# A minibinder against a Lolium RING-type protein

The surface covered by this binder is built from short stretches of helix and the loops beside them, where aromatic and aliphatic side chains lie among several arginines. It belongs to a RING-type domain-containing protein from Lolium, of which the sequence shown may be only one domain.

Target: MAEMIMNESRRRLMEEDPIADEERRQRRRRYGGWTEEALDEDDRERARYRLRMLEAYRQLDEVNAREREEEEERKRWDPASRKAMLAMPLPVVGETREQDCAICLEEFVDGGKKLRMMPCSHSFHQRCIFEWLRRGRRCPICRYELPSVREDYLLYQQQQAAASVS

Starting binder: MSSFLSSSEYKELKKELMELVGEDFKKFLEAQMKEIDDEDEELREEFEEDIEYYEDNADDLLEYLNQ

Here is the predicted structure of the unmutated complex.
């Protein structure tokens, strides 16, 4: 109700305001006969252009953010120690904290796939957690961190050097 | 020592060093695989896939090991 009254008042004010009418006529003459309709259309085209530019910048920001995340993931490539993976206990279904694998979302099944328990006590299917740890060394649930394959390799190299001296 | 290598000589030396480190790392992985029970075929298969993975990504691996 109030919006309709205000809209009607605005329309009448524009139609009955000789100063506003004269200003519109002078702008029209100054711009080579542009009408209020033509000026409104030009304003709408500029608004549409600005909106398209803002959307393009938003999309560019998304691409840049994705590229930064991909670069950080490459820097986080840090495979887990295979020695630490082999040392993980093989828990029994029903004795785990979880009842399903957080990686594949499949339920643990007695007599099914082997399970592995990380030192943080979170359990997974062996194949799922081993594939996960091939690229990183953190628990998928709590981000507990295992030793790295680099640490194992450095120890191996030290052992090979000592054996050569002996 | 006046030992500025040409770009070509540096590239070839770098390639030879990277191949040597890759072979040593492969021997390391194979030594770890010997600790796996021979009758655990699933676990042995997992570690054979690891060796293939590292061979397929040798450049990334060598960069990682030199960090």
């Amino acid at each position: 109700m109030a919006e309709m009254i205000m809209n009607e008042s605005r329309r009448r004010l524009m139609e009955e305001d000789p100063i506003a009418d004269e200003e519109r006529r002078q702008r029209r003459r100054r711009y080579g006969g542009w009408t209020e309709e033509a000026l409104d259309e030009d304003d709408r085209e500029r608004a549409r252009y600005r909106l398209r530019m803002l959307e393009a910048y938003r999309q560019l920001d998304e691409v840049n953010a994705r590229e930064r995340e991909e670069e950080e993931e490459r820097k986080r490539w840090d495979p887990a120690s295979r020695k630490a993976m082999l040392a993980m206990p093989l828990p029994v279904v029903g004795e785990t904290r979880e009842q399903d694998c957080a990686i594949c979302l499949e339920e643990f099944v007695d007599g099914g796939k082997k399970l592995r328990m990380m030192p943080c006590s979170h359990s997974f299917h062996q194949r799922c957690i081993f594939e996960w740890l091939r690229r990183g060394r953190r628990c998928p649930i709590c981000r507990y961190e295992l030793p790295s394959v680099r640490e194992d390799y450095l120890l191996y190299q030290q052992q090979q050097a000592a054996a050569s001296v002996s | 020592m006046s030992s500025f290598l040409s770009s070509s000589e540096y590239k070839e030396l770098k390639k030879e060093l990277m191949e040597l480190v890759g072979e040593d790392f492969k021997k390391f992985l194979e030594a770890q695989m010997k600790e796996i029970d021979d009758e655990d075929e699933e676990l042995r298969e997992e570690f054979e896939e690891d060796i293939e993975y590292y061979e397929d990504n040798a450049d990334d691996l060598l960069e990682y090991l030199n960090q």

The structures and effects on binding described here came from prediction, so they are plausible estimates and were never measured.

The binder had three helices and 67 residues, and every residue numbered above 67 belongs to the target. Each mutant was made from, and compared with, the best design so far, called the current lead. At first this was the starting binder.

## F28K and I36W

F28, in the binder's first helix, packed against target residues V149, D152, Y153 and Y156, while I36, in a loop, lay against L86. The calculation strongly disfavored the mutant and gave it no reliable pose. Lysine probably replaced the broad aromatic face poorly, although the bulky tryptophan may also have interfered.

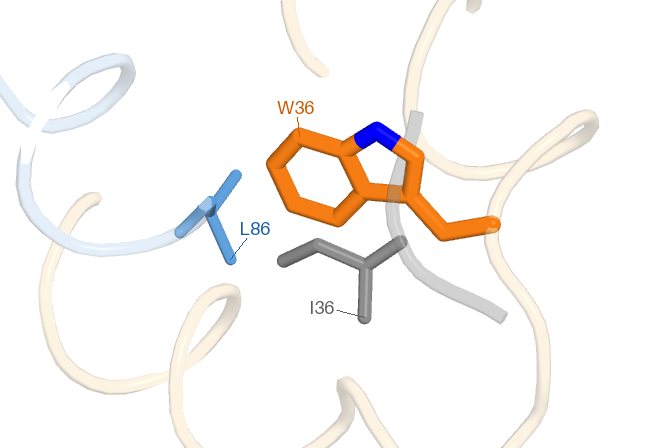
I36W near target L86, overlaid on the earlier pose, with the old side chain gray, the new one orange and target residues blue. These views use one predicted model apiece and draw its polar contacts as dashes; the description keeps to bonds found in a majority of the models.

## V21P and F25R

In the first helix, V21 grazed target Y153 and F25 packed on V149 and Y153. This mutant was a much poorer predicted binder, with no dependable placement. Proline disrupts helices and arginine brings charge to a nonpolar contact, so either could have been responsible.

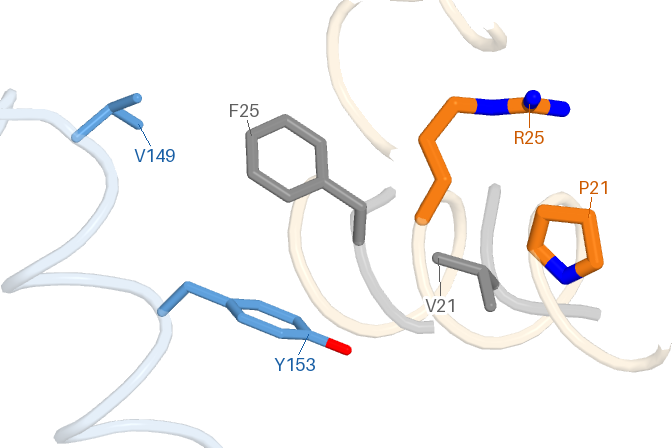
V21P and F25R beside target V149 and Y153.

## E49Y and D50Y

These second-helix acids formed salt bridges, E49 with target R127 and D50 with R82 and R134. Replacing both was predicted to be harmless, but brought no gain, and the lead stayed. In a shifted pose, both tyrosines packed on R134, while Y50 also lay against P79 and R82 and hydrogen-bonded to R82 and the R134 backbone. Aromatic rings sit well against arginine, which may have offset the lost bridges.

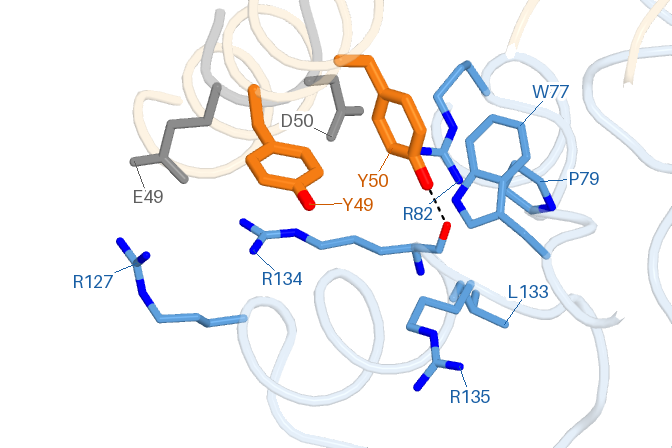
E49Y and D50Y among target P79, R82, R127 and R134.

## Q32E and L61D

Q32, in the first helix, only brushed target R82, K83 and D152, whereas L61, in the third, packed on W77. The pair was expected to hurt, and the binder could not be placed with confidence. A carboxylate is a poor partner for a tryptophan face, making L61D the likelier cause.

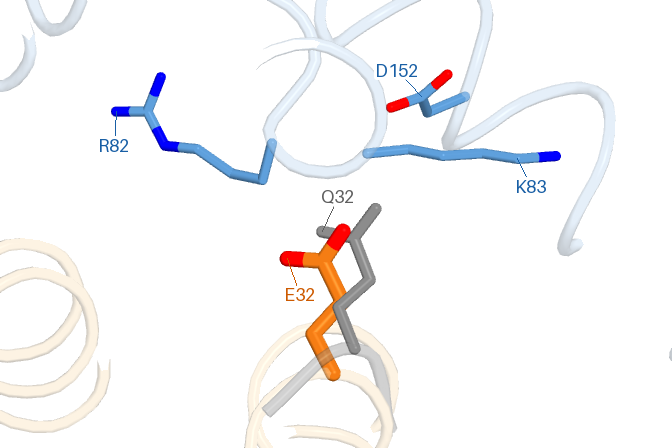
Q32E near target R82, K83 and D152, overlaid on the earlier pose.

## Q32A and D50S

Q32 lay at the fringe of target R82, K83 and D152, and D50 paired with R82 and R134. The mutations were predicted to be very harmful, leaving the pose uncertain. Serine perhaps offered the arginines neither aspartate's charge nor tyrosine's broad surface, though Q32A may have contributed.

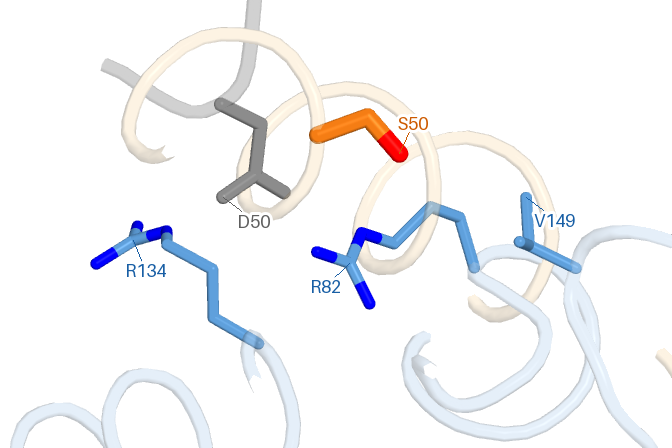
D50S near target R82 and R134, overlaid on the earlier pose.

## F28Q and L61Q

F28 rested on the target patch around Y153 and Y156, and L61 on W77. Two glutamines made a far poorer predicted binder, for which no trustworthy pose emerged. Polar amides had probably weakened nonpolar packing at one or both sites.

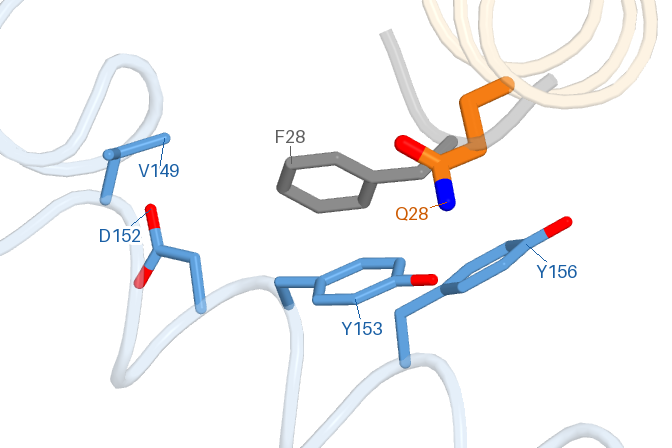
F28Q with target V149, D152, Y153 and Y156, overlaid on the earlier pose.

## K27I and E42Q

K27, in the first helix, skimmed target Y156, and E42, in the second, skimmed K114, Q126 and R127. The calculation disfavored this mutant. I27 remained marginal, while Q42 hydrogen-bonded to Q126 and the R127 backbone and packed on R127 and F130. However, the pose shifted, binder E46 approached the like-charged E131, and W77 lost its hydrogen bond to Y53 and its packing with L61. These costs may have outweighed the gains.

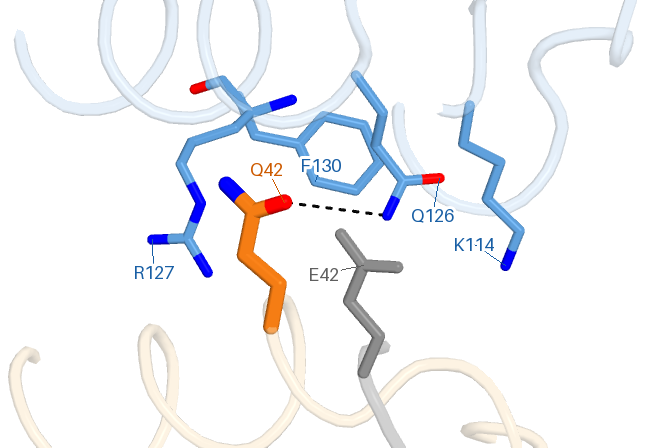
E42Q beside target K114, Q126, R127 and F130.

## Y54E and Y64G

Y54, in the second helix, packed on target W77 and P79 and hydrogen-bonded to R82. Y64, in the third, spanned W77, D78, P79, V149 and R150, with a hydrogen bond to D78. Replacing them was expected to hurt. In an altered pose, E54 still touched W77 and formed a salt bridge with R82, but G64 scarcely reached R150. Losing the wide contact of Y64 seemed the larger cost, and glycine also tends to destabilize helices.

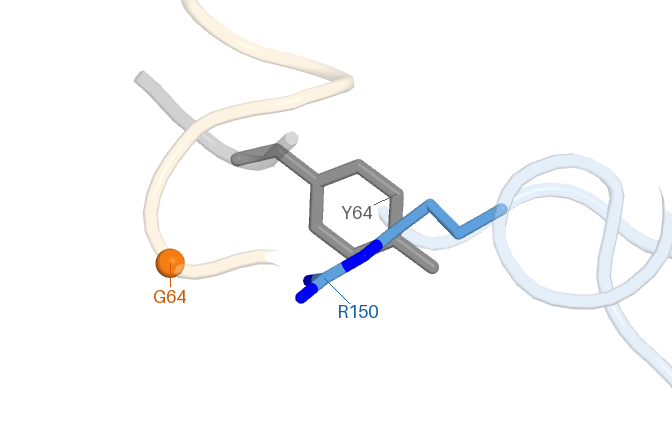
Y64G near target R150, with the old binder overlaid on the new pose.

## A31M and E49Q

A31, in the first helix, made glancing contact with target Y156, and E49 formed a salt bridge with R127. Predicted binding was essentially unchanged, so the lead was retained. M31 packed on Y156, while Q49 gave up the bridge and only grazed R134. As with E49Y, the bridge appeared dispensable, although new packing could have masked its loss.

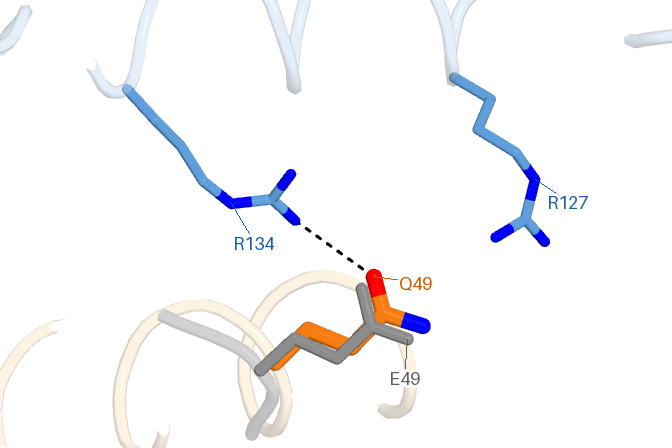
E49Q near target R127 and R134.

## D24E and F25R

D24, in the first helix, packed on and hydrogen-bonded to target Y153, and its neighbor F25 covered V149 and Y153. This combination was heavily disfavored by the calculation and yielded no credible pose. F25R had now appeared in two such mutants, suggesting that arginine suited this nonpolar site badly, though it was never tested alone.

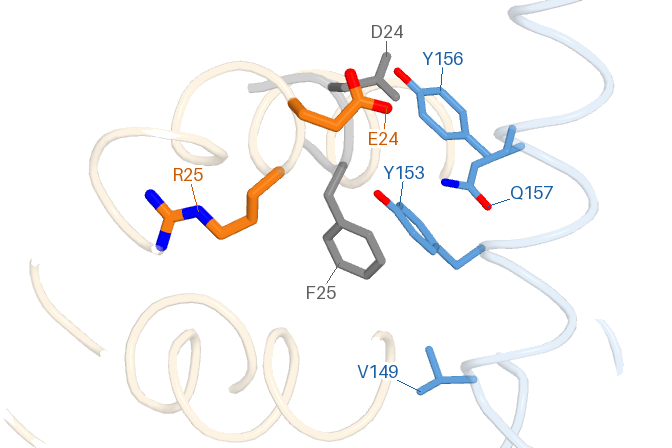
D24E and F25R near target V149, Y153, Y156 and Q157.

## L61M and L65F

In the third helix, L61 packed on target W77, and L65 on R150 and Y153. The mutant was a poorer predicted binder. Both new residues kept those partners and binder Y53 gained R135, but I36 lost L86 and Y64 lost P79. Larger side chains may have unsettled the fit, though the contacts gave no clear explanation.

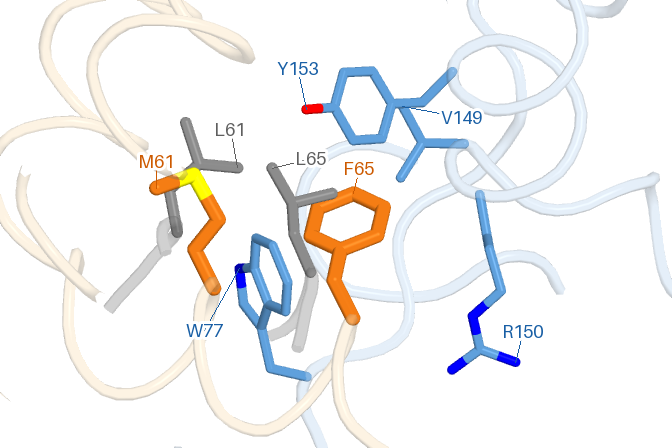
L61M and L65F against target W77, R150 and Y153.

## F25L and Y53K

F25 lay against target V149 and Y153. Y53, in the second helix, packed on W77 and R134 and hydrogen-bonded to W77. These mutations were expected to hurt greatly, and no pose could be assigned with confidence. Leucine may have covered too little of Y153, or lysine may have been repelled by R134.

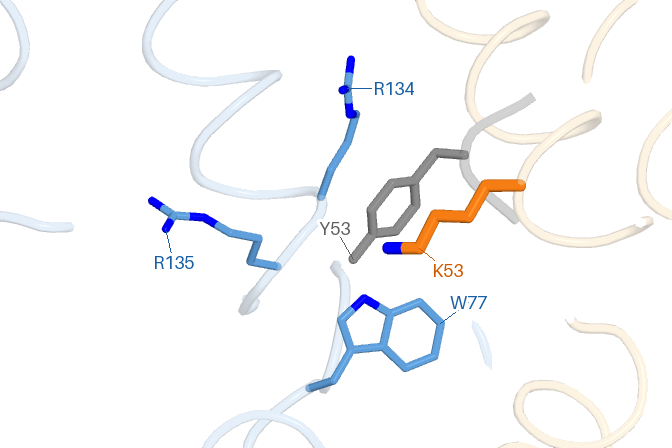
Y53K near target W77, R134 and R135.

## L61N and L65V

L61 covered target W77, and L65 lay on R150 and Y153. The substitutions were predicted to be harmful. N61 hardly met W77, V65 retained only Y153, and the I36 contact with L86 and the Y53 hydrogen bond to W77 disappeared. The third helix probably presented too little nonpolar surface.

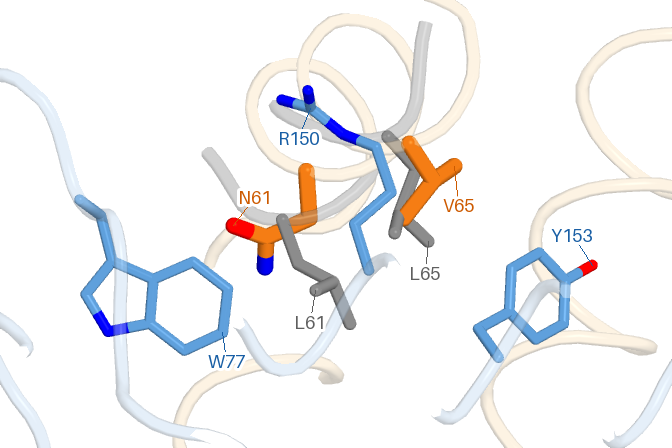
L61N and L65V with target W77, R150 and Y153.

## Q32E and E46V

Q32 lightly touched target R82, K83 and D152. E46, in the second helix, packed on R127 and F130, formed salt bridges with R127 and R134, and had a backbone hydrogen bond with R134. The calculation favored this mutant, which became the current lead.

E32 packed on R82 and formed a salt bridge with it, despite the nearby acid D152. V46 lost the bridges but kept the packing and hydrogen bond, and binder E42 gained a hydrogen bond to Q126. Valine plausibly suited F130 better than a carboxylate did, though the benefit could not be assigned to one mutation. The result also strengthened the earlier suspicion of L61D.

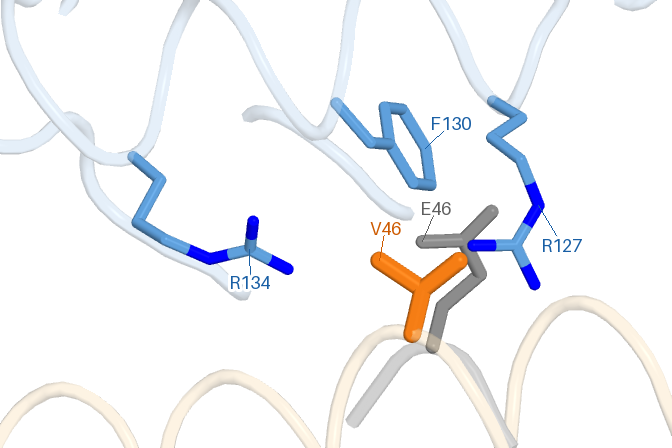
E46V against target R127, F130 and R134.

## L43M and L61V

L43, in the second helix, packed on target L86 and F130, while L61 by now only brushed W77. The pair was expected to help and was carried forward. M43 added R82 and M85 to leucine's partners, and V61 restored packing on W77. Binder V46 gained R82 and E49 gained R134, although F25 and F28 left V149 and E32 stopped packing on R82. Flexible methionine may have filled its hollow more fully, compact valine may have fitted W77 better, or both.

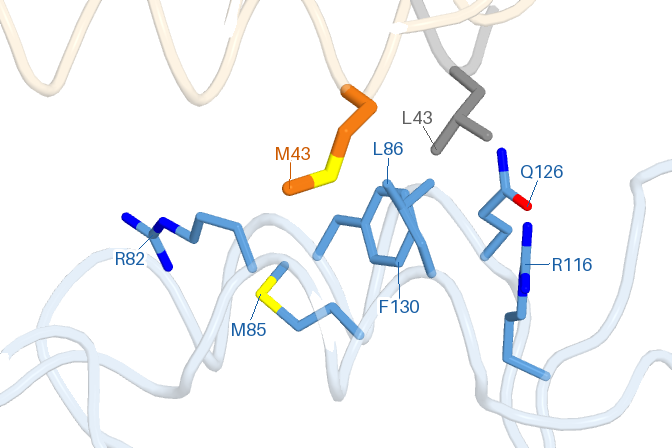
L43M among target R82, M85, L86 and F130.

## D24F and Y53L

D24 packed on and hydrogen-bonded to target Y153, and Y53 now rested on W77 and R135. The mutant was a far poorer predicted binder. F24 spread over Y153, Y156, Q157 and Q160 but lost the hydrogen bond, and L53 touched only R134. Binder M43 and V46 also withdrew from R82, and M43 from M85. The added packing at position 24 apparently could not repay these losses.

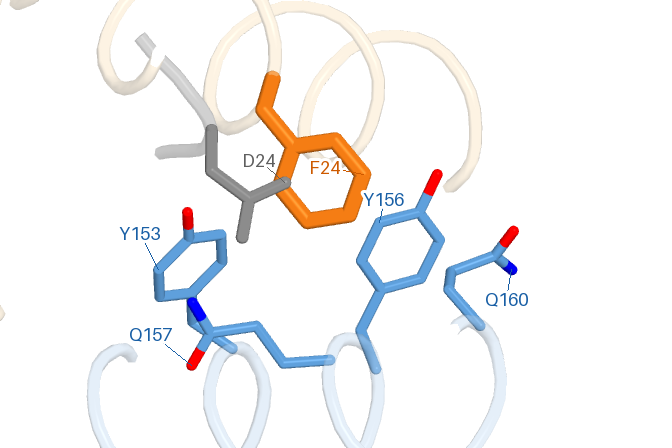
D24F beside target Y153, Y156, Q157 and Q160.

## Y54A and D60E

In the current lead, neither Y54 in the second helix nor D60 in the third made steady contact with the target. Changing them was predicted to be helpful, and this mutant took over as lead. A54 stayed clear of the target and E60 merely grazed W77, so contacts did not explain the gain. Alanine and glutamate both favor helices more than the residues they replaced, which may have steadied the binder.

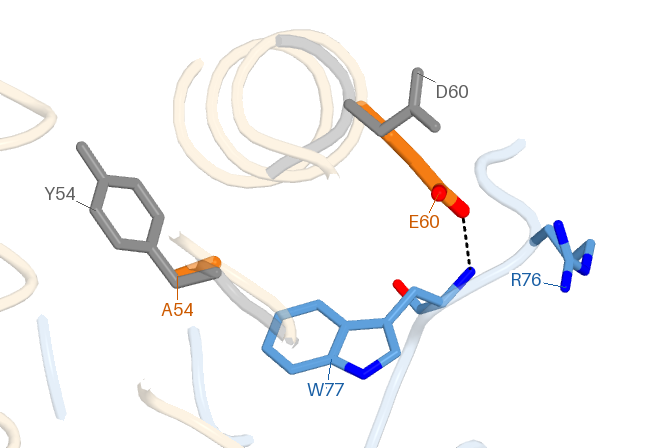
D60E and Y54A with target R76 and W77, the old binder overlaid on the new pose.

## S3Q and E42D

S3, in a loop at the binder's N-terminus, had no lasting target contact. E42 now hydrogen-bonded to Q126 and both packed on and formed a salt bridge with R127. The calculation was indifferent to the change, and the lead stood. Q3 remained off the interface, while D42 kept the hydrogen bond and bridge and packed on F130. Either acid seemed adequate here.

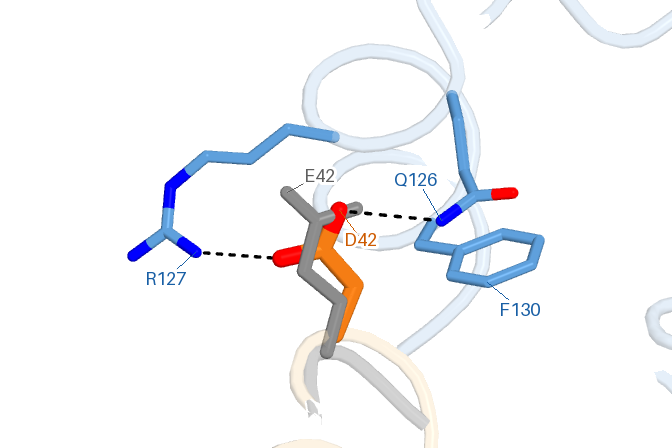
E42D with target Q126, R127 and F130.

## Y10L and L65S

Y10, in the first helix, had no steady target partner. L65 packed on R150 and Y153 and had a backbone hydrogen bond with R150. These mutations were expected to hurt severely. L10 made no steady contact either, S65 kept only Y153, and binder Y64 lost V149. Serine was probably too small to hold R150, although Y10L could have disturbed the binder's own fold.

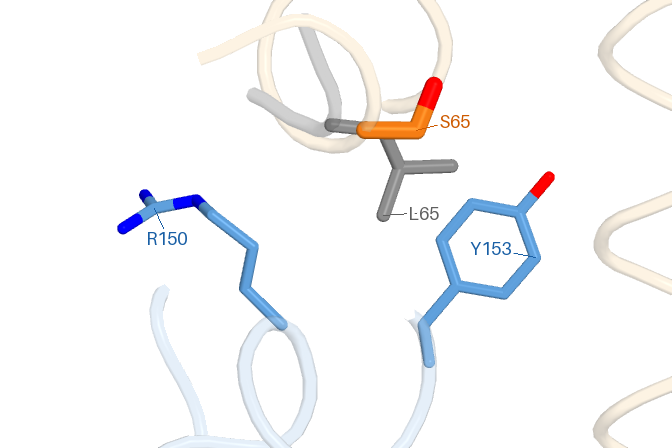
L65S near target R150 and Y153.

## The resulting design

The best design overall carried Q32E, L43M, E46V, Y54A, D60E and L61V. It was a far better predicted binder than the starting sequence, and its interface was modelled with confidence.

Final binder: MSSFLSSSEYKELKKELMELVGEDFKKFLEAEMKEIDDEDEEMREVFEEDIEYAEDNADEVLEYLNQ

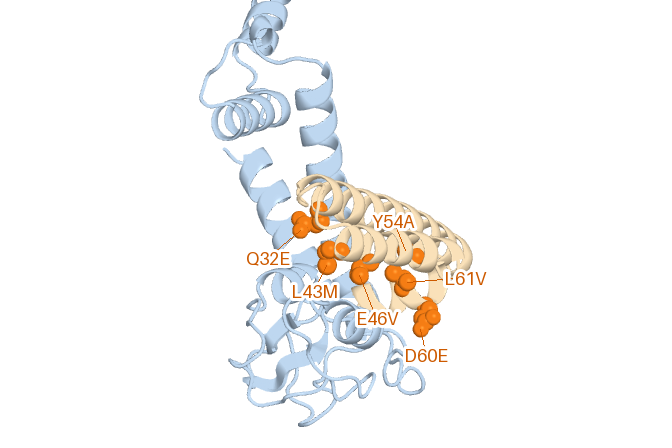
The final complex, with the target pale blue, the binder pale orange and side chains that differ from the start shown as orange spheres.

## What this target wants from a binder

The predictions favored nonpolar packing bordered by acids, with the caution that every mutation was tested as part of a pair. In the first helix, they favored F25 and F28 against the target's Y153 patch, with D24 hydrogen-bonding to that tyrosine. In the second, they favored methionine at 43 among R82, M85, L86 and F130, valine at 46 against F130, and tyrosine at 53 on W77. In the third, they favored a compact nonpolar residue at 61 on W77, tyrosine at 64 reaching from W77 to R150, and leucine at 65 on R150 and Y153.

Binder acids at 42, 45, 49 and 50 met target R127, R134 and R82. Position 42 accepted either acid, 49 tolerated neutral residues, and 50 tolerated tyrosine. Away from the main contacts, the predictions favored the helix-forming pair A54 and E60.

The changes to avoid, judging from the disfavored mutants, were loss of the aromatic rings at 25, 28, 53 or 64, polar residues at 61, serine at 50, and side chains larger or smaller than leucine at 65. Extra contacts at one position were no assurance of better predicted binding when packing was lost elsewhere.